# Minibinder substitutions against an ASCH domain-containing protein

Target, an ASCH domain-containing protein from Nitrososphaeria: MKCLSLKQPYAVLLATGKKTIEIRKWNTNFRGTFLIHASKNVNRDACSALGFDEYKLVKGAIIGKAFVYDVIKYTTKDIFLRDHQKHFSIEDINSNQSFKRYGFLVKDHLEFGEEIPYLGKLGFFEVSDLSI

Starting minibinder, 76 residues: NDSGLSREDRRLRRALRVAKEQLAELVKQVLSEEVKREAESKLRRLERKVRRHKPGDDREARRLRRAIERFKDDAM

Here is the predicted structure of the unmutated complex.
């Protein structure tokens, strides 16, 4: 089964369904169910801005699952900011004019009752030793 | 060879090897050639810093290993 690693608080936002768009700098053809992995590293600025206590969040573990059904492209800051309530991403927009991000559209969230400690990897990585 | 390397030097070399392996797997699933080239360029810059690192400087070895971990976490 595919797994995607996210920094907190984005992992918990995705697993609870508050976040329905995952922002990446790369496009993918992957569609389907994936496991949500909370990275060992935390986005502290995002925790502060979104009102999360970083010390209470699960790290270094698989915490849920969801389903990627489509990918959209953000080529302007305006369209990206309009979807803030779906992705919660904080981007530095004061740099040069080139803005390109991909939004992975996610549905069917499920938060697990117990986290599964696991080492994160880049991109959608394979997890084969779990019965889920 | 590992003769004369500190524990931190060995950890740094392992972290770089793992990052190279993981990037190789990621680029297989990434569609944009620009994104592939940018990620590979960032990793090559880290690799050059590791190659220039003097064995025994454990503070630098830890700093470089953290930079490699940040590269993996920022995962494009």
């Amino acid at each position: 089964m595919k797994c995607l690693s996210l920094k907190q608080p984005y992992a918990v936002l995705l697993a609870t369904g508050k976040k329905t768009i995952e922002i990446r700098k790369w496009n993918t053809n992957f569609r389907g169910t994936f496991l949500i992995h909370a990275s060992k590293n935390v986005n502290r600025d995002a925790c502060s801005a979104l009102g999360f206590d970083e010390y209470k969040l699960v790290k270094g573990a698989i915490i849920g699952k969801a389903f990627v059904y489509d990918v959209i492209k953000y080529t302007t800051k305006d369209i990206f900011l309009r979807d803030h309530q779906k992705h919660f991403s904080i981007e530095d927009i004061n740099s040069n004019q080139s803005f390109k991000r991909y939004g992975f559209l996610v549905k069917d969230h499920l938060e697990f009752g117990e986290e599964i400690p696991y080492l994160g990897k880049l991109g959608f990585f394979e997890v084969s030793d779990l019965s889920i | 060879n590992d003769s004369g390397l500190s524990r931190e030097d060995r950890r740094l070399r392992r972290a770089l090897r793992v990052a190279k392996e993981q990037l190789a797997e990621l680029v297989k699933q990434v569609l944009s050639e620009e994104v592939k080239r940018e990620a590979e360029s960032k990793l090559r810059r880290l690799e050059r810093k590791v190659r220039r690192h003097k064995p025994g400087d454990d503070r630098e070895a830890r700093r470089l290993r953290r930079a490699i971990e940040r590269f993996k976490d920022d995962a494009m």

All structures and binding effects here came from computed models of the complex, and none was measured.

The site lay mostly on target loops. Binder helix 1 met target K121, L122 and F124, while the following loop and helix 2 reached target W26, N27, T28, N29 and K100. Binder helix 3 touched target K7, W26, N41 and L122. The starting design served as the first lead.

## Round 1: E34->S

Introducing E34->S into binder helix 2 left predicted affinity about unchanged, so the starting design remained the current lead. Glutamate had formed a salt bridge with target K100, whereas serine found no lasting partner, and binder K72 also came off target L122. Neither contact seemed to contribute much.

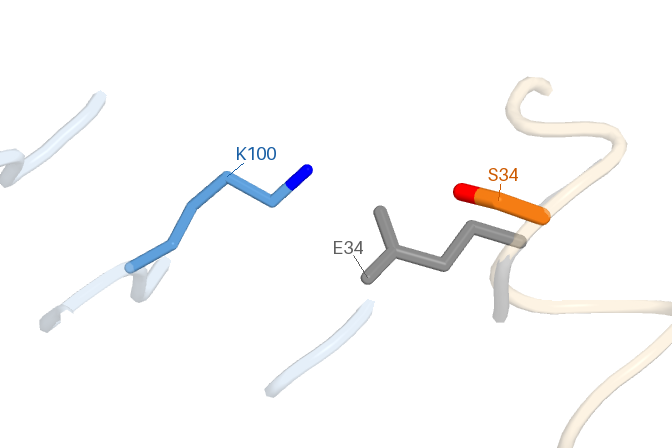
E34->S beside target K100, with the old side chain in gray, the new one in orange and the target in blue. Dashes in these pictures mark polar contacts in a single prediction; the description keeps to bonds found in a majority of the models.

## Round 2: L26->F

With L26->F in helix 1, predicted affinity rose, and the variant became the current lead. Leucine had rested against target L122 alone, while phenylalanine also reached target W26 and G123. Binder A75 gained contact with target L122, although binder Q22 lost its hydrogen bond to that residue's backbone and binder V30 left target W26. The broad aromatic ring probably bridged the two target loops better.

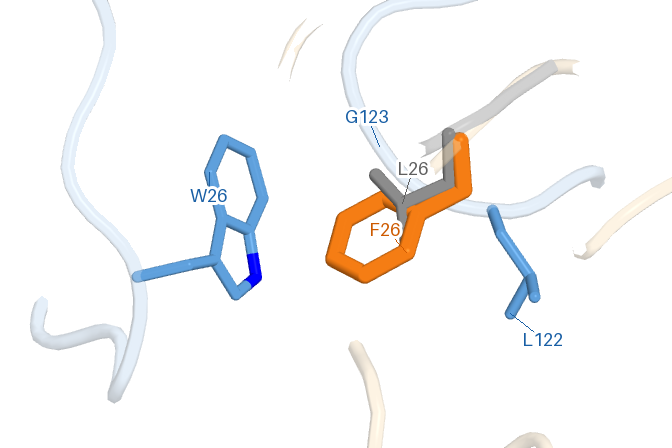
L26->F with target W26, L122 and G123.

## Round 3: M76->Q

When M76->Q was introduced at the binder's C-terminus, modelled binding improved, and the substitution was carried forward. Methionine had lain against target S5. Glutamine hydrogen-bonded to target R24 and the backbones of K121 and G123, touched L122, and bonded to W26 through its own backbone. An amide can both donate and accept hydrogen bonds, which likely suited these polar groups.

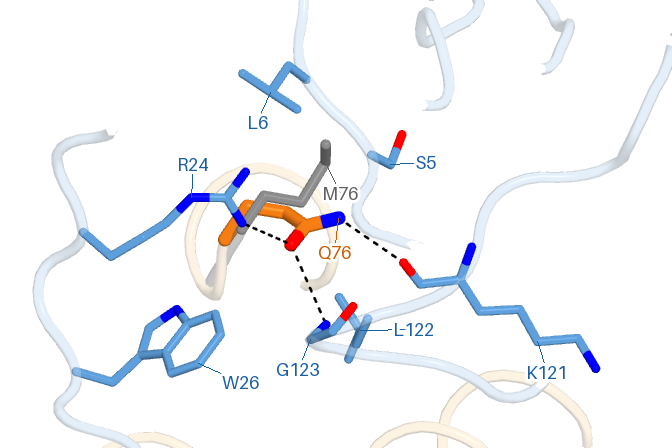
M76->Q with target S5, R24, W26, K121, L122 and G123.

## Round 4: F26->I

Introducing F26->I sharply decreased predicted affinity, and phenylalanine stayed. Its ring had spanned target W26, L122 and G123, but the isoleucine variant could not be placed reliably on the target. Together with the leucine result, this suggested that the position needed the size or flatness of a ring as well as hydrophobicity.

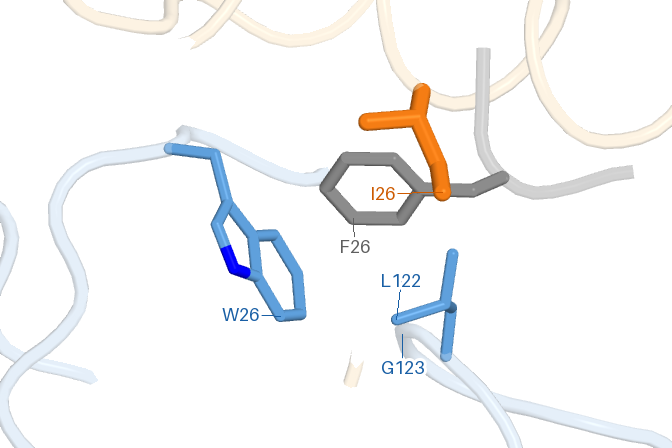
F26->I with target W26, L122 and G123.

## Round 5: K72->I

With K72->I in helix 3, expected affinity fell, and lysine was kept. Lysine had only grazed target L122, whereas isoleucine settled against it, and binder Q22 regained its hydrogen bond to the L122 backbone. These apparent gains did not explain the decline.

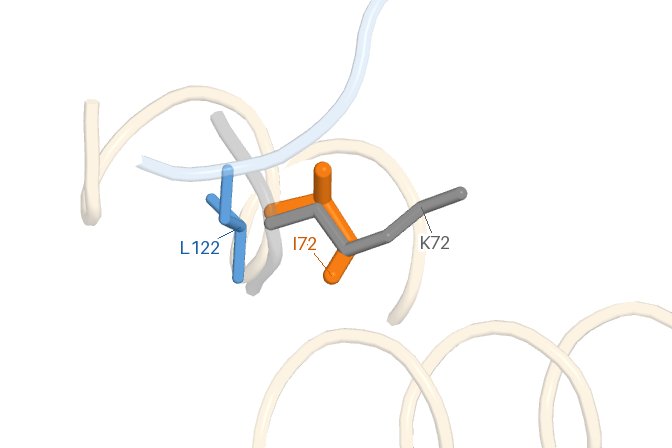
K72->I beside target L122.

## Round 6: Q29->R

When Q29->R entered helix 1 of the current lead, predicted binding declined steeply, and the variant was dropped. Glutamine had fitted against target G123 and F124 and hydrogen-bonded to the F124 backbone. With arginine, no dependable binding arrangement emerged. The longer, positively charged side chain may have been unable to reproduce that close fit.

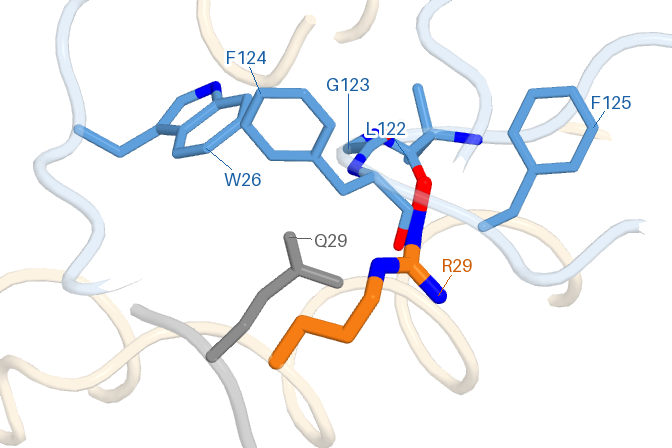
Q29->R with target W26, L122, G123, F124 and F125.

## Round 7: Q76->I

Introducing Q76->I decreased computed affinity, so glutamine remained at the terminus. Isoleucine still touched target L122, but the hydrogen bonds to target R24, W26, K121 and G123 disappeared, as did binder A75's contact with L122. Both methionine and isoleucine had now trailed glutamine, pointing to a preference for a polar side chain.

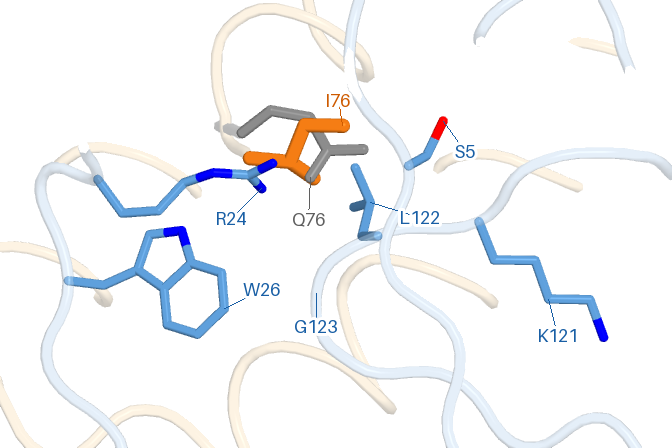
Q76->I with target S5, R24, W26, K121, L122 and G123.

## Round 8: Q29->N

With Q29->N in the binder, predicted affinity fell, and the current lead stood. Asparagine lost the hydrogen bond to the target F124 backbone and merely brushed target K2, N27, T28 and F124. Binder Q76 also lost its bond to the target K121 backbone. The same amide on a shorter stem apparently could not reach far enough.

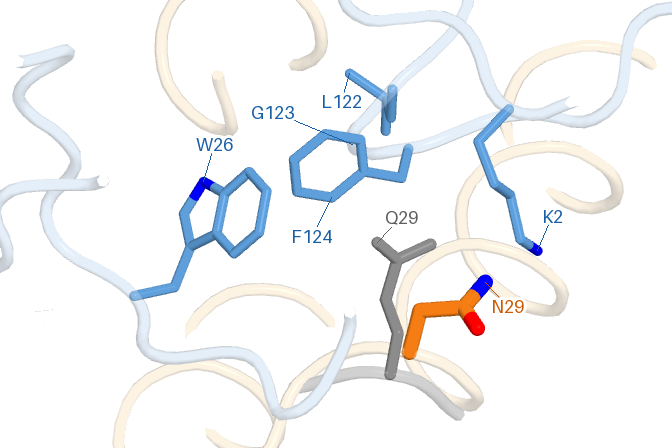
Q29->N with target K2, W26, L122, G123 and F124.

## Round 9: S32->D

When S32->D was introduced into the loop after helix 1, predicted binding improved greatly, and this variant became the current lead. Serine had made no consistent contact. Aspartate formed a salt bridge with target K100, hydrogen-bonded to and leaned on target Y102, and bonded to the target N27 backbone.

Nearby, binder Q29 gained a backbone hydrogen bond to target T28, and the backbones of binder L31 and target N27 paired. The short carboxylate probably anchored the loop where its main chain could engage the target too.

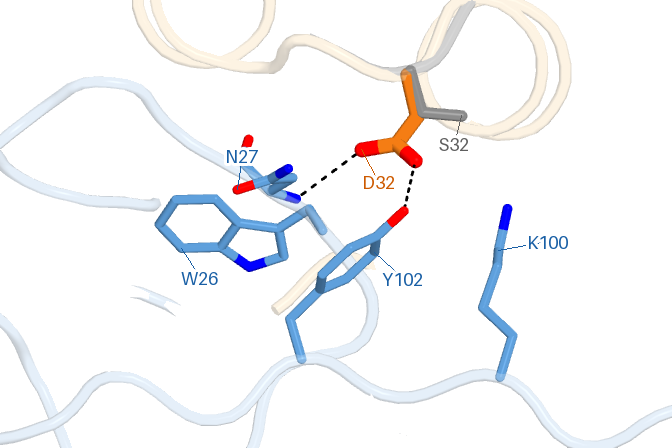
S32->D with target W26, N27, K100 and Y102.

## Round 10: A75->L

Introducing A75->L at the end of helix 3 left modelled affinity essentially unchanged, and alanine stayed. Alanine had only skimmed target W26 and L122. Leucine packed against L122 and made a backbone hydrogen bond to W26, while binder Q76 lost its equivalent bond. The gain and loss may have cancelled.

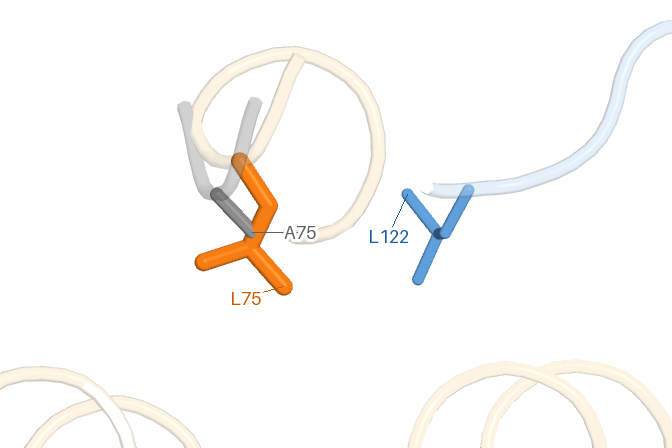
A75->L beside target L122.

## Round 11: D73->V

With D73->V in helix 3, predicted affinity held, and the current lead was retained. Aspartate had made a salt bridge with target K7 and a hydrogen bond to target N41, residues that valine scarcely reached. Those polar contacts seemed to offer little net benefit, perhaps because water competed for them.

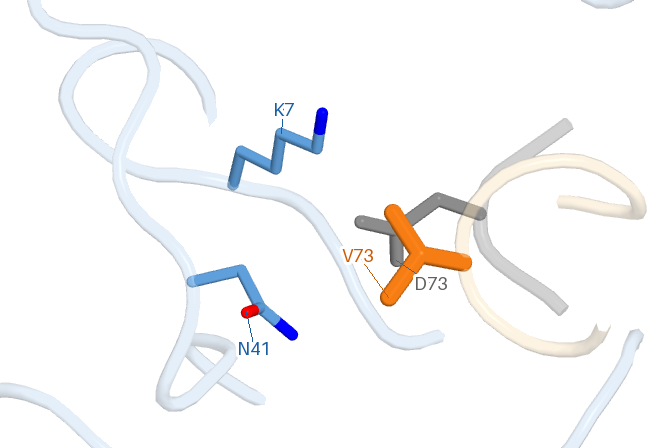
D73->V with target K7 and N41.

## Round 12: L31->I

When L31->I was placed in the binder loop, computed binding held steady, and leucine was kept. Both isomers lay along target N27, T28 and N29 and made the same main-chain hydrogen bond with N27. Moving the side chain's branch point appeared to matter little.

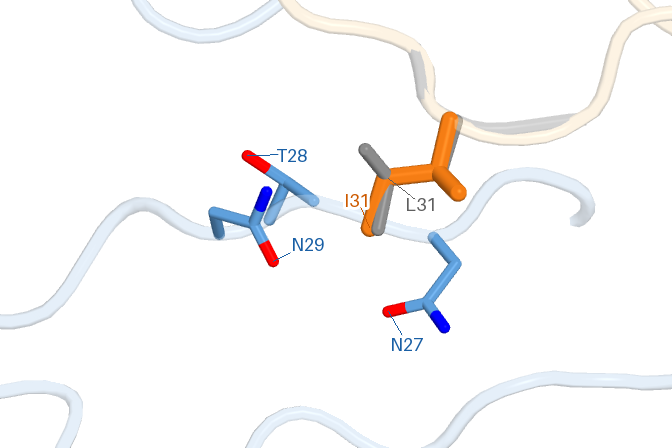
L31->I with target N27, T28 and N29.

## Round 13: D32->T

Introducing D32->T greatly decreased predicted affinity, and aspartate stayed. Threonine preserved the hydrogen bond to the target N27 backbone but lost target K100 and Y102, and binder Q29 lost its backbone bond to target T28. Like serine, it offered a neutral hydroxyl, apparently a poor replacement for a negative charge beside the lysine.

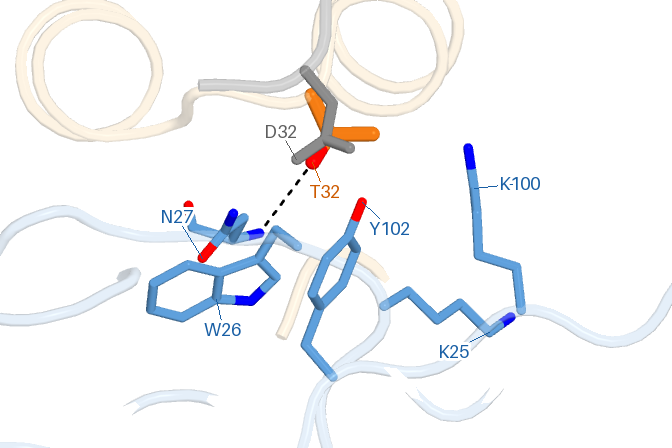
D32->T with target K25, W26, N27, K100 and Y102.

## Round 14: L31->T

With L31->T in the loop, expected affinity stayed about level, and the current lead was unchanged. Packing narrowed from target N27, T28 and N29 to T28 alone, but the main-chain bond with N27 survived. That bond seemed more important than the extent of side-chain contact.

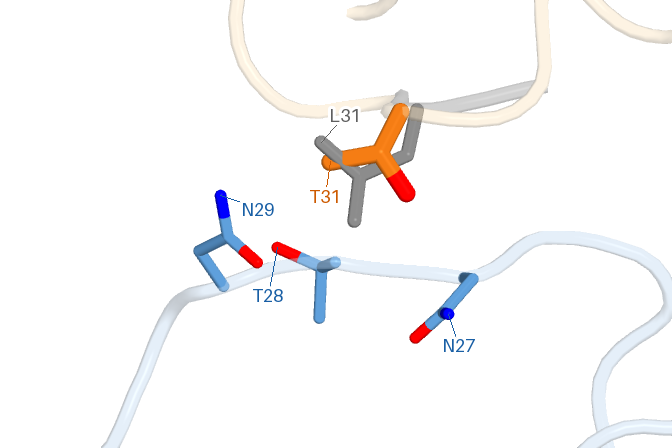
L31->T with target N27, T28 and N29.

## Round 15: V30->E

When V30->E was introduced into the same loop, modelled binding declined sharply, and valine was retained. Valine had rested on target W26, whereas glutamate only glanced off target N27, T28 and N29.

The interface rearranged: binder L31 and V35 met target W26, and binder Q29 bonded to the target L122 backbone. The binder's backbone bonds to target N27 and T28 were lost, along with binder Q22's contact with target K121. A charge was probably poorly tolerated against the tryptophan ring.

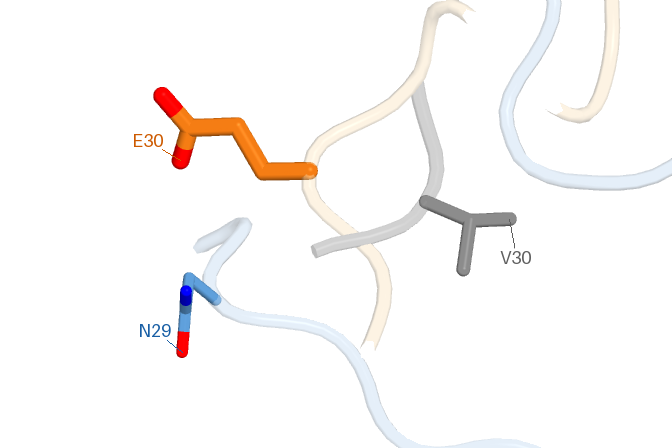
V30->E near target N29, with the old binder laid onto the new pose.

## Round 16: L31->N

Introducing L31->N caused a large drop in predicted affinity, and it was not kept. Asparagine touched target N27 and hydrogen-bonded to target N29, but the main-chain pairing with N27 was gone. Binder Q29 lost its bond to target T28, and binder D32 its bonds to target N27 and Y102. Unlike leucine, isoleucine or threonine, asparagine may have favored a loop shape incompatible with this network.

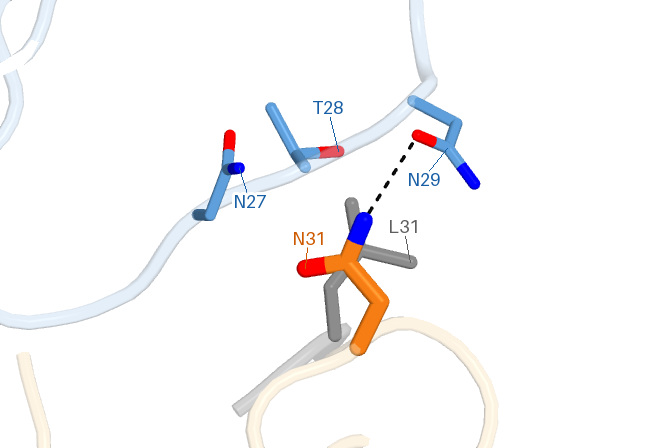
L31->N with target N27, T28 and N29.

## Round 17: A75->K

With A75->K in helix 3, computed affinity fell, and alanine remained. Lysine traded alanine's light touch on target W26 and L122 for packing against target S5, L6, K7 and S39. Binder D74 gained hydrogen bonds to target R24 and W26, while binder Q76 met target Y10 and lost its backbone bond to W26. Since leucine had been tolerated, the cost may have come from shifting the terminus or placing a positive charge near target K7.

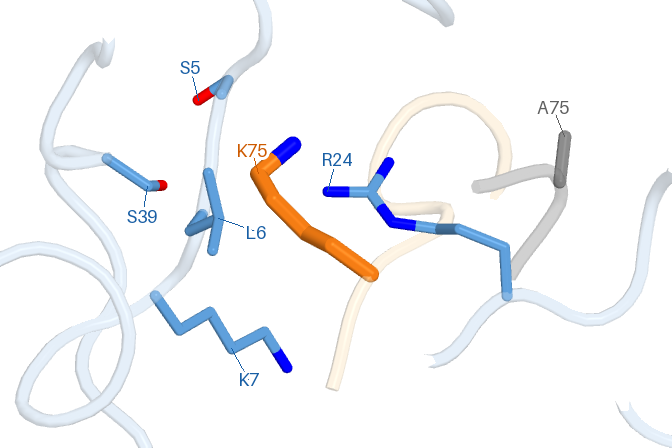
A75->K with target S5, L6, K7, R24 and S39, with the old binder laid onto the new pose.

## Round 18: D32->M

When D32->M entered the current lead, predicted binding declined steeply, and aspartate was retained. Methionine lay against target K100 and Y102 but made none of aspartate's polar interactions. The backbone bonds from binder Q29 to target T28 and from binder L31 to target N27 also vanished. Filling the space apparently could not replace the carboxylate.

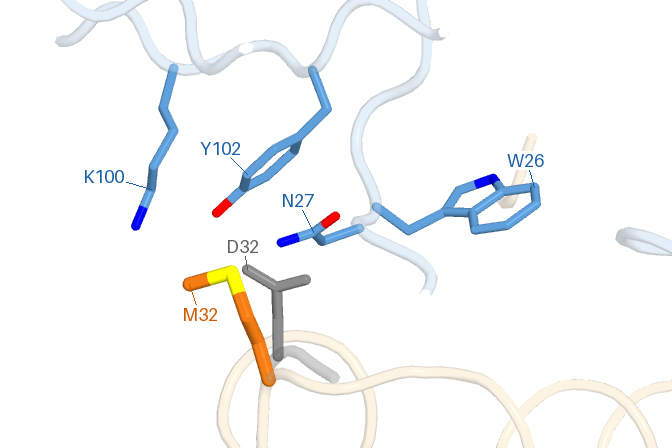
D32->M with target W26, N27, K100 and Y102.

## Final design: L26->F, S32->D and M76->Q

The best design overall: NDSGLSREDRRLRRALRVAKEQLAEFVKQVLDEEVKREAESKLRRLERKVRRHKPGDDREARRLRRAIERFKDDAQ

It was predicted to bind far better than the start, with a confidently modelled interface. In this model, binder Q76 showed only its backbone hydrogen bond to target W26, so its earlier side-chain bonds were less certain.

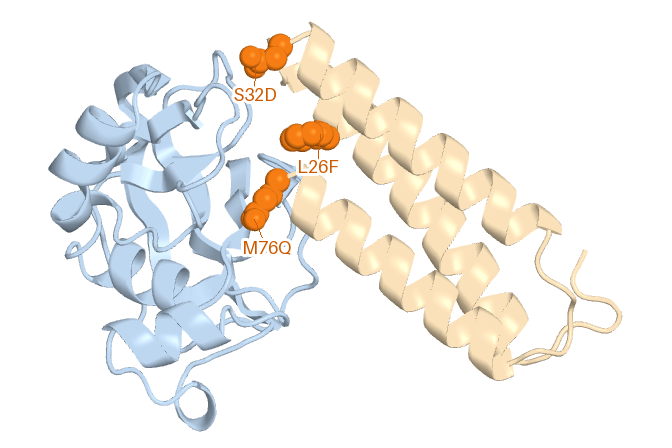
The whole final complex, with the target in pale blue, the binder in pale orange and the side chains that differ from the start as orange spheres.

## What the target wanted from a binder

The predictions favored an interface carried by the end of binder helix 1 and the following loop. Position 26 did best with an aromatic ring across target W26, L122 and G123, position 29 with glutamine reaching the target F124 backbone, and position 30 with nonpolar valine on target W26. Position 32 called for aspartate between target N27, K100 and Y102. Position 31 accepted leucine, isoleucine or threonine, all of which preserved backbone pairing with target N27. Toward the binder's C-terminus, polar glutamine was preferred at 76, while 73 tolerated valine and 75 tolerated leucine.

The predictions argued most strongly against isoleucine at binder position 26, arginine at 29, glutamate at 30, asparagine at 31 and the neutral residues tried at 32. Asparagine at 29, isoleucine at 72 or 76, and lysine at 75 carried smaller but clear predicted costs.